# Fitting a nanobody to the β-strands of a YceI protein

A proline, its ring offering a small nonpolar surface among charged side chains, marks this binding site on a YceI family protein from Micrococcaceae. The binder is a nanobody of 119 residues.

Target sequence: MTQLDPAYAGTWRFDPGHTRIGFNARHAMVTKVRGAFNEVEGTVHIDAEDMGKCSVEMTVKVASVDTRNADRDQHLRTNDFFDAPKYPNIVFRSTRIDQVDENSFIVNGELTIKETTREIAVPLEFTGVETDPFGNLRAGFEGSRRIDRREYGVSWNKALDSGGVLVSERVLLEFEISAIKDAKGGAGAA

Starting nanobody: QVQLQESGGGLVQAGGSLRLSCAASGIIDEDTIWAWYRQTPGKQRERIAIITITGRINYVDSVKGRFTISRDDAKNTMYLQMNSLIPEDTAVYYCNLFQFNDRSVERFWGRGTQVTVSS

A model of the two together, with the target as the first chain:
């Protein structure tokens, strides 16, 4: 008998200050390019009795891409890659969440990058729940999953010279999520 | 189609060690999660160790410090080194693999191997 604690039922929101939505690309010469999207928002709905009513939605701002290299970040924002002015958001919306162990979930959903929406299964491990020093009920999740960026139209990969460095077409998505449970709405400003 | 085969189980005295292996056959995708589970009679199956897609490793408290999970990608084989065994470790040990592809996830189980720890 697997049950979620009823105290966790309700709406949870990603804490953007403690959430990392990142990516990791490989180059054939073992050089890695790592980055993240610094502006993220997300919502988790938990139903303690029916996992089929649970949901996750997430949006990141493409312009917030940060690989610690300003020239690369600007190139990523162009229509060679994300085309951030035309497609400012990357969006994920869950379609099914399966609990496969006490602390393990597979979140199936639709990932939209640019004009392409595709289904993806994302494994997440629940890392714990605590009341933080500010009185918020806070939960942690971690996970990762590779995608092929070409399937989303993010396909620039020409080397200008034979020794040039290419970002891999298979990209590891990395998720470190900190979520805070909503207080009840309508209580007024505190 | 992936098939998993455990080996290395058997009878061992308390305080002893065993090394379990789980060999996978078939095509293994890039994104996998490997885990060891165990089940004692009359109880639910328990995950005791996991290697995530990024290679992070977690253990349940009851085996932490005594068991070590590892994998050898060249051989498509996962291992469980079990030290300082106690009678409470007696169980059938199962290999578990999640494999992620474009639109689905597949979960595979081995047939299990018996570990018996005598006092």

Numbering is sequential along each chain, not by an antibody scheme. All structures and binding effects here are computed, not measured in a laboratory. Each variant is compared with the reference, the best design so far.

Initially, the nanobody's CDR1 loop meets the target's Arg145 and Arg146, CDR2 reaches its Glu142 and Leu172, and CDR3 covers its Val100, Ile106 and Pro123.

## 1. Asp31Trp, Thr54Asn and Asp102Tyr

Of the two, the reference and this variant, the better predicted binder is by far the reference. In CDR1, Asp31 forms salt bridges with the target's Arg145 and Arg146, which tryptophan cannot do. CDR2's Thr54 touches target Leu172, and CDR3's Asp102 lies near the like-charged target Glu151. The variant has no reliable pose, leaving the cause open.

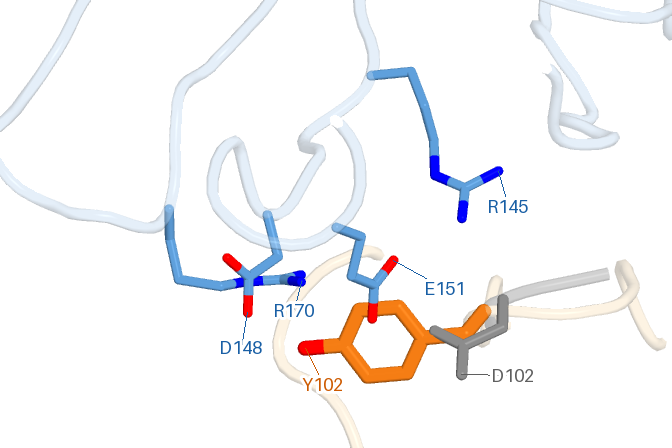
Asp102Tyr overlaid on the reference pose near target Arg145 and Glu151, with the old side chain gray, the new orange and target residues blue. In every panel, a dashed line is a polar contact in that particular model; the text follows the consensus of the predictions, so the two can differ.

## 2. Asp29Asn, Asp31Asn and Asn58Arg

These mutations are predicted to enhance affinity and are carried forward. Asn31 gives up the salt bridges but packs against both target arginines and keeps the hydrogen bond to the Arg146 backbone, suggesting that fit matters more here than charge. Position 29 still makes no lasting contact, while Arg58 in CDR2 grazes target Glu125. The binder's Glu30 and Ile53 gain backbone hydrogen bonds to target Arg146.

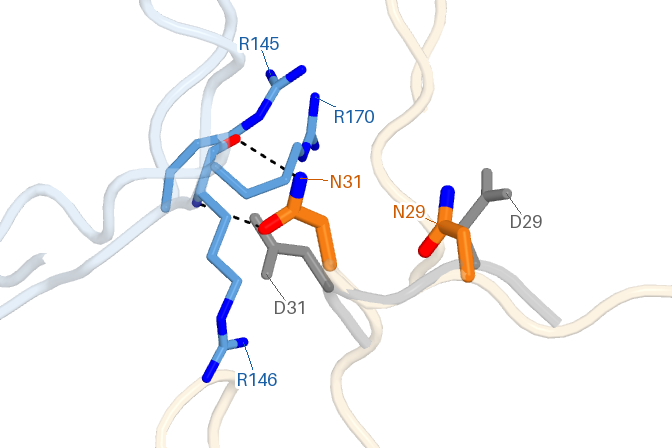
Asp31Asn and Asp29Asn with target Arg145, Arg146 and Arg170.

## 3. Arg56Lys and Phe100Gln

As far as predicted binding goes, this pair is strongly detrimental. Lysine retains the charge that CDR2's Arg56 offers target Glu142. Glutamine, however, replaces a CDR3 ring that rests on the target's Ile106, Ala121, Pro123 and Arg145. A polar amide probably suits this largely nonpolar patch poorly, though no dependable pose emerges.

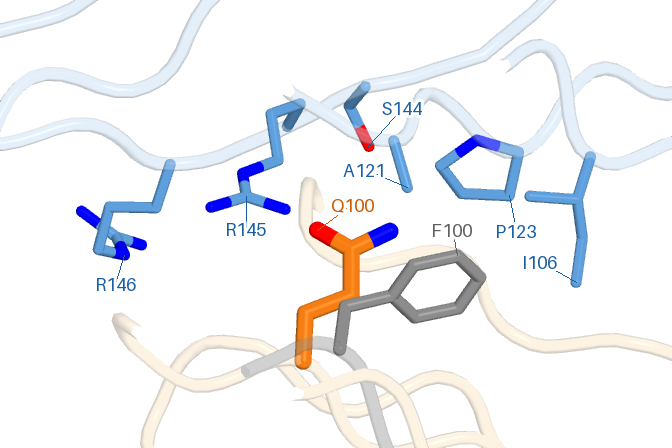
Phe100Gln with target Ile106, Ala121, Pro123 and Arg145.

## 4. Asn31His and Asn101Thr

Against the target, these mutations make for a much worse binder in the model. In the reference, Asn31 fits against target Arg145 and Arg146, and the backbone of CDR3's Asn101 bonds to Arg145. A bulkier ring or a branched side chain might disturb this arrangement, but the variant's placement is too uncertain to tell.

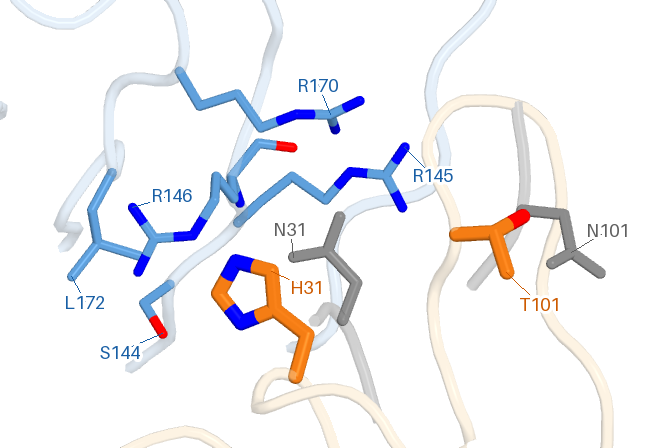
Asn31His and Asn101Thr with target Arg145 and Arg146.

## 5. Glu30Val and Ile53Val

Seemingly, this variant's computed affinity is far lower than the reference's. Valine in CDR1 cannot reproduce Glu30's salt bridge to target Arg170, and valine in CDR2 shortens a side chain that reaches target Pro123. Either change could matter, and no convincing pose is available to separate them.

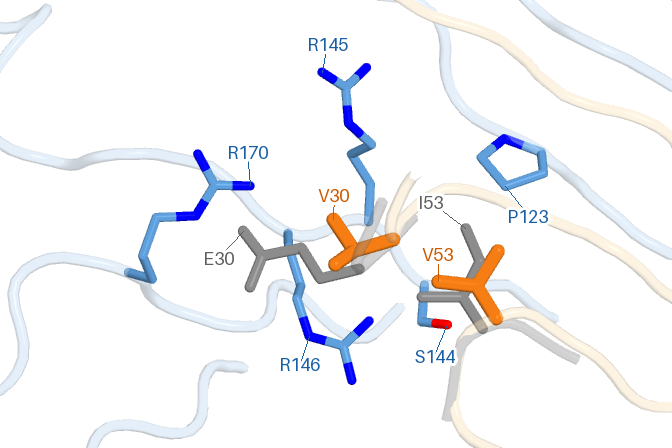
Ile53Val and Glu30Val with target Pro123, Arg146 and Arg170.

## 6. Phe100Leu and Arg107Lys

Given these mutations, the nanobody is expected to bind much worse. Leu100 still meets target Pro123 and Arg145 but no longer Ile106 or Ala121, so hydrophobicity alone appears insufficient. In CDR3, Lys107 loses arginine's salt bridge to target Asp101, and framework Tyr37 also parts from that aspartate.

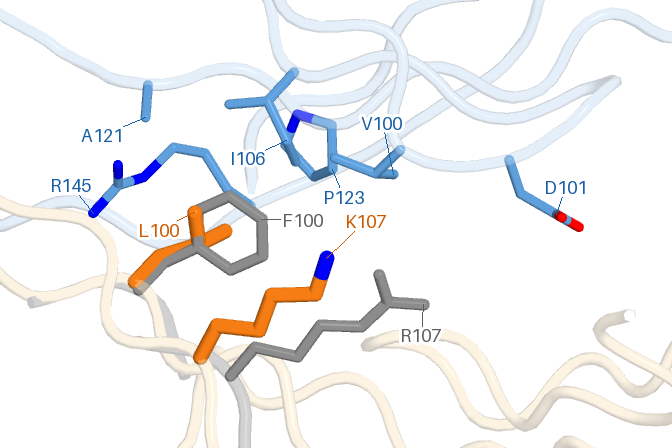
Phe100Leu and Arg107Lys with target Asp101, Ile106, Ala121 and Pro123.

## 7. Ile53Val and Arg56Gly

Between this variant and the reference, the prediction heavily favors the reference. Val53 keeps its backbone bond to target Arg146 but falls short of Pro123, and Gly56 drops the salt bridge to target Glu142. The binder's Phe100 and Asn101 also lose touch with target Arg145, so the disturbance seems to spread beyond CDR2.

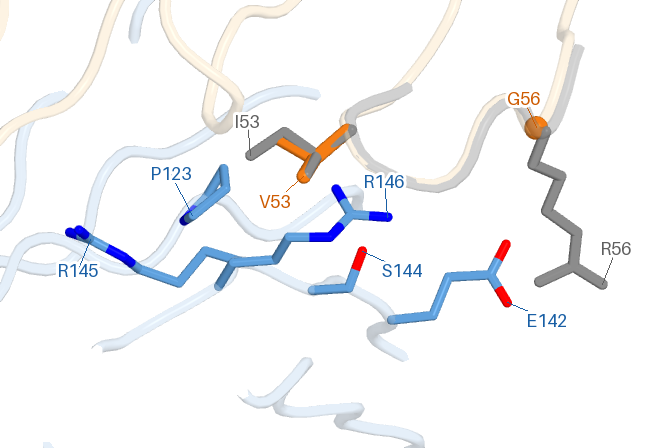
Ile53Val and Arg56Gly with target Pro123, Glu142 and Arg146.

## 8. Asn31Gln and Phe100Trp

This pair is predicted to reduce affinity. Both side chains grow, and the pose shifts. Gln31 leaves the target's arginines to bond with its Ser144 backbone, while Trp100 holds target Ile106 and Pro123 but loses Ala121 and Arg145. New contacts, including one from the binder's Thr52 to target Glu125, apparently do not compensate.

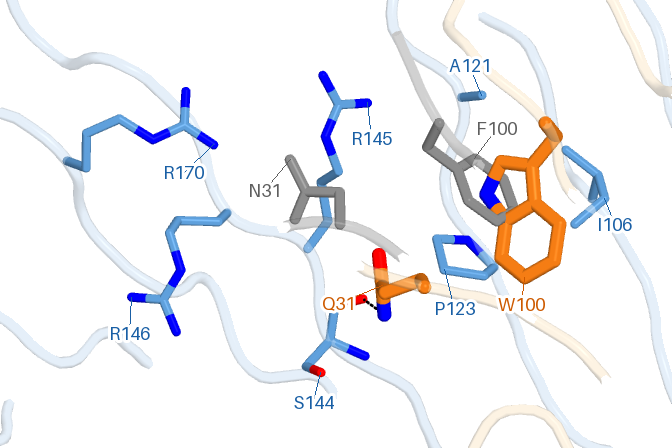
Phe100Trp and Asn31Gln with target Ile106, Pro123, Ser144 and Arg145.

## 9. Thr54Asn and Arg103Pro

For modelled binding, these mutations are beneficial, and the variant becomes the reference. Asn54 keeps threonine's contact with target Leu172 and adds hydrogen bonds to Ser144. Pro103 removes a positive charge near target Arg118 and may stiffen CDR3, where Asp102 now bonds to the target's Ala121 backbone. Either mutation could supply the gain. Thr54Asn also appears in variant 1, showing how little a combined result says about each member.

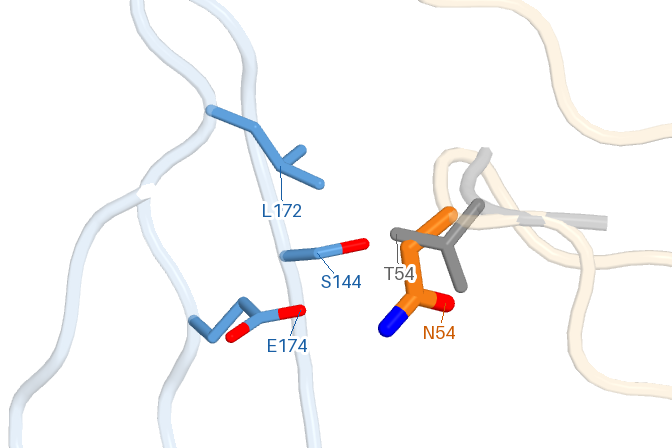
Thr54Asn with target Ser144, Leu172 and Glu174.

## 10. Glu30Asp and Asp102Gly

These mutations make for a better predicted binder and are kept. Asp30 preserves glutamate's contacts with target Arg146 and Arg170. Gly102 surrenders a salt bridge to target Arg145, but its backbone bonds to that arginine and to the Ala121 backbone. Glycine's flexibility plausibly lets the loop settle against the strand. The binder's Pro103 and Asn54 gain hydrogen bonds to target Asn108 and Glu174, respectively.

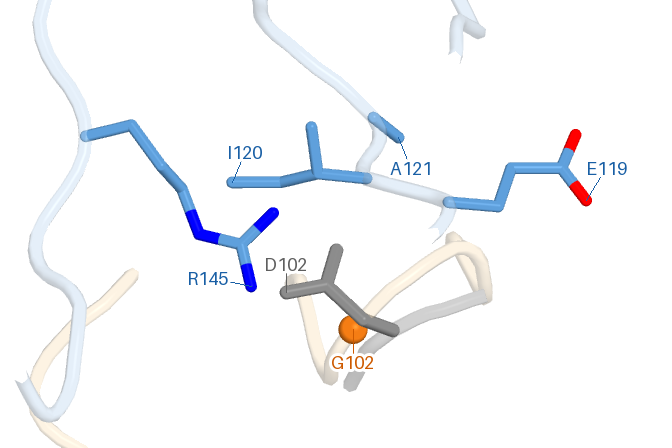
Asp102Gly with target Ile120, Ala121 and Arg145.

## 11. Ile53Thr and Arg56Thr

The variant's computed affinity appears about the same, so the reference stands. Thr53 only brushes the target, whereas isoleucine packs against its Pro123, Ser144 and Arg145. Thr56 loses the salt bridges to target Glu142 and Glu176. The contacts do not explain this tolerance, which contrasts with variant 7 on an earlier reference.

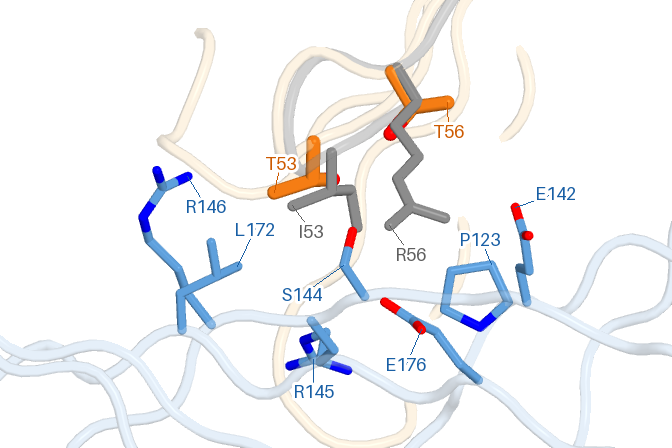
Ile53Thr and Arg56Thr with target Pro123, Glu142 and Glu176.

## 12. Thr52Ser, Arg56Tyr and Gly102Leu

With these mutations, the nanobody is predicted to bind worse. Ser52 loses a faint contact with target Ser144, and Tyr56 merely skims target Glu142. Leu102 touches target Ile120 but forfeits glycine's backbone bonds, and the hydrogen bonds from the binder's Pro103 and Asn54 to target Asn108 and Glu174 disappear. Since position 56 has tolerated losing its charge, leucine is the likelier cause.

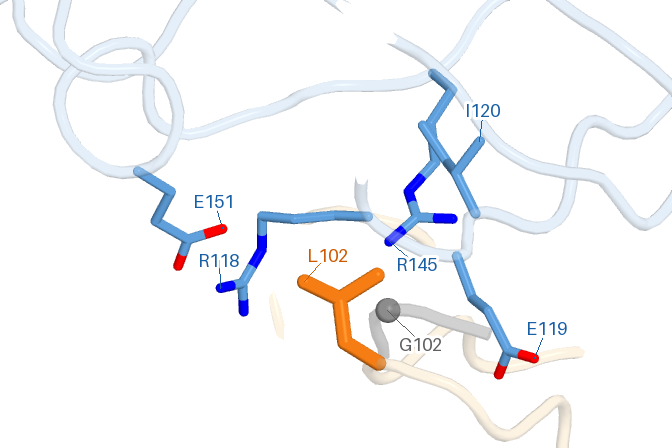
Gly102Leu with target Glu119, Ile120 and Arg145.

## 13. Ile33Val, Ile50Leu and Arg56Glu

Neither this variant nor the reference is clearly the better predicted binder, and the reference stays. Val33 in CDR1 still meets target Pro123, and Leu50 in CDR2 packs more fully against target Glu125. Glu56 makes no stable contact with the target's glutamates. Tolerance of this charge reversal suggests that Arg56's salt bridges contribute little, unless the other mutations offset their loss.

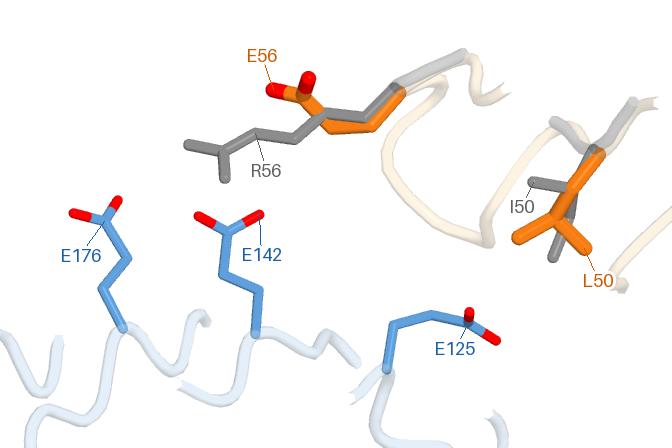
Arg56Glu and Ile50Leu with target Glu125, Glu142 and Glu176.

## 14. Ile33Val, Ile50Leu and Phe98Trp

This set is predicted to roughly preserve affinity and is not adopted. Val33 and Leu50 behave as before. In CDR3, Trp98 covers target Val100 and Ile106 just as phenylalanine does, although the binder's Arg107 loses its bond to the Val100 backbone. There seems to be room for a larger ring here.

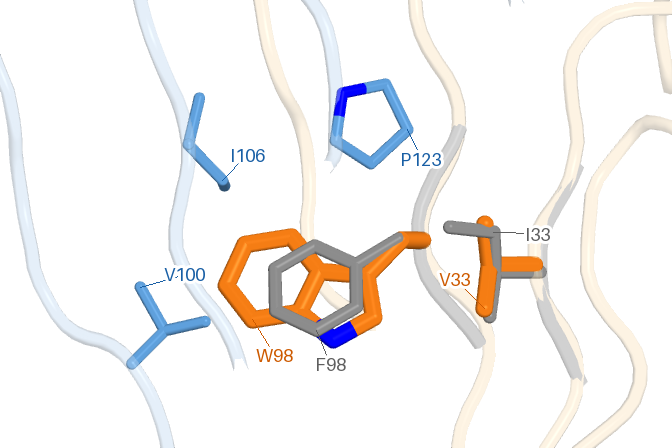
Phe98Trp and Ile33Val with target Val100, Ile106 and Pro123.

## 15. Asn54Val and Phe100Leu

In terms of predicted binding, this pair is highly detrimental. Val54 keeps the contact with target Leu172 but lacks an amide for bonding to Ser144 and Glu174. Leu100 again misses target Ile106 and Ala121. Polar bonding and nonpolar packing are lost together, and both probably count.

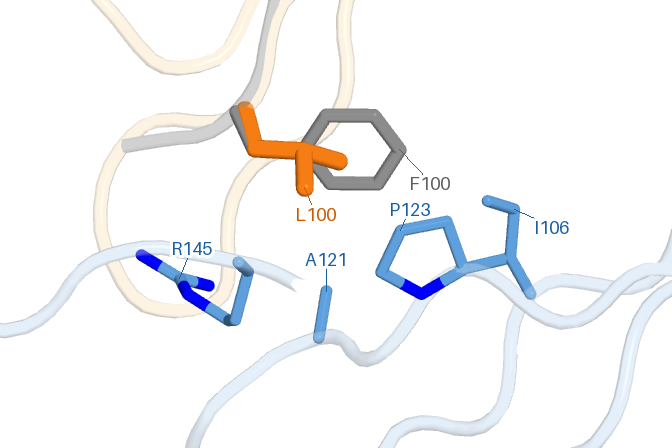
Phe100Leu with target Ile106, Ala121, Pro123 and Arg145.

## 16. Phe100Leu and Gly102Gln

These mutations yield a worse binder in the model. Leu100 shows the same reduced footprint. Gln102 exchanges glycine's bonds with target Ala121 and Arg145 for one to the Glu119 backbone, and the binder's Pro103 releases target Asn108. As in variant 12, a large side chain at position 102 may displace the loop.

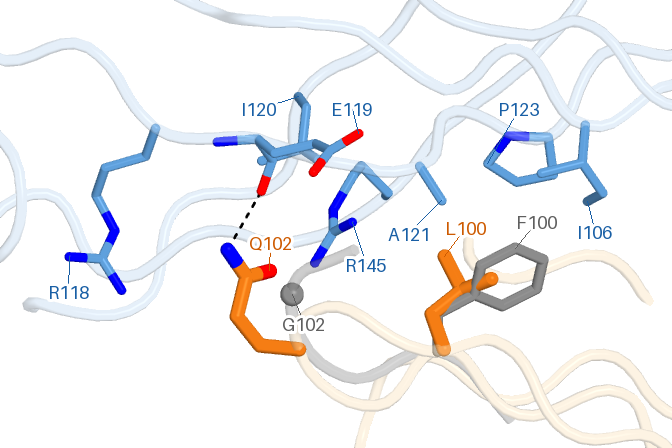
Phe100Leu and Gly102Gln with target Ile106, Glu119 and Ala121.

## 17. Ile53Thr and Phe100His

This variant's predicted affinity is much lower. His100 retains only target Pro123, and the binder's Phe98 loses target Ile106. Thr53 touches lightly, as it does without penalty in variant 11. Suspicion therefore falls on histidine, whose ring is smaller and more polar than phenylalanine's.

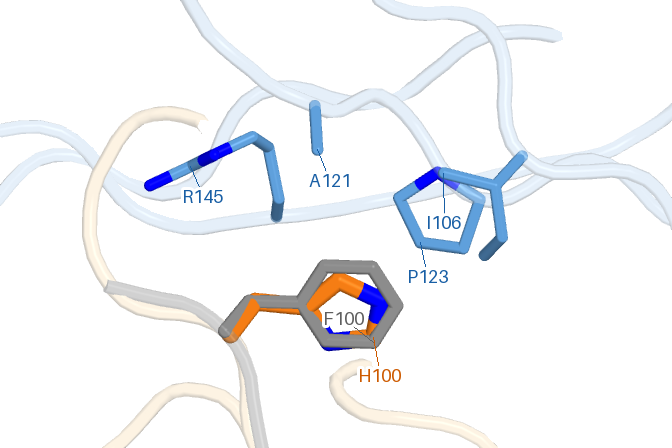
Phe100His with target Ile106, Ala121, Pro123 and Arg145.

## 18. Arg58Asn and Phe100Glu

Given this pair, the nanobody will likely bind far worse, according to the model. Asn58 gives up only glancing contacts with target Phe126 and Thr127. Glu100 gains a salt bridge to target Arg145 but loses Ile106, and the binder's Asn54 and Pro103 lose hydrogen bonds. The salt bridge probably cannot repay placing a charge on a nonpolar patch.

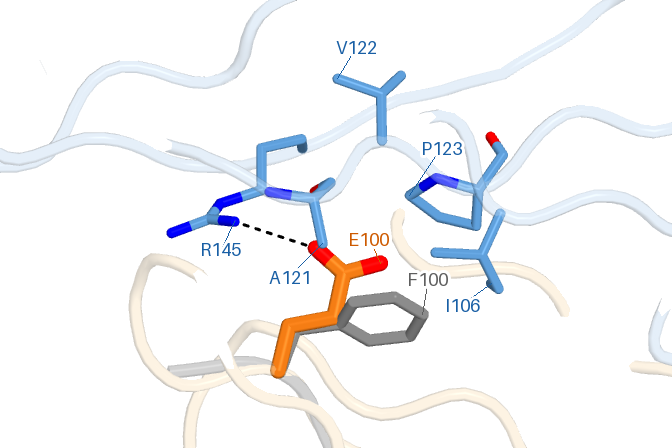
Phe100Glu with target Ile106, Pro123 and Arg145.

## What the predictions favor

The best design is variant 10, carrying Asp29Asn, Glu30Asp, Asp31Asn, Thr54Asn, Asn58Arg, Asp102Gly and Arg103Pro. It has a confidently modelled interface and is predicted to bind far better than the starting nanobody.

Final nanobody: QVQLQESGGGLVQAGGSLRLSCAASGIINDNTIWAWYRQTPGKQRERIAIITINGRIRYVDSVKGRFTISRDDAKNTMYLQMNSLIPEDTAVYYCNLFQFNGPSVERFWGRGTQVTVSS

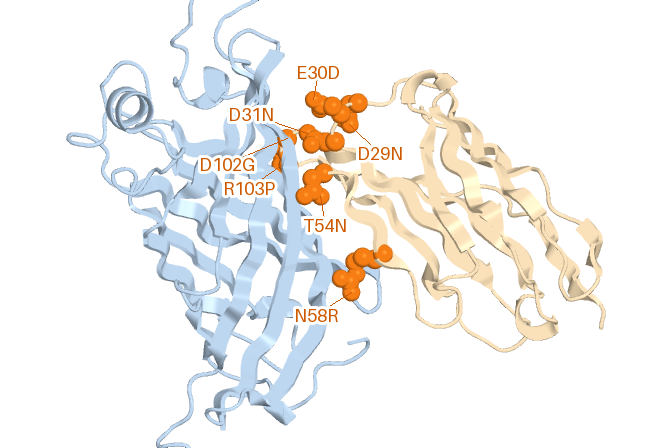
The final complex, with the target pale blue, the nanobody pale orange and side chains that differ from the start as orange spheres.

Because mutations come in groups, individual preferences are inferences. The most consistent is for phenylalanine at binder position 100, spanning the target's Ile106, Ala121, Pro123 and Arg145. Every variant that replaces it fares worse, whether the substitute is aliphatic, polar, charged or larger.

Around that ring, the predictions favor a short acid at binder position 30 facing target Arg170, asparagine at 31 against target Arg145 and Arg146, and asparagine at 54 for target Ser144 and Glu174. In CDR3 they favor an aromatic residue at 98 over target Val100 and Ile106, then glycine at 102 and proline at 103, which let the backbone hydrogen-bond to the target.

Binder positions 33, 50 and 56 look more permissive, and position 53 gives mixed results. The changes to avoid are added bulk at 31 or 102, loss of the acid at 30 or the amide at 54, and any trade of Phe100's packing for a salt bridge.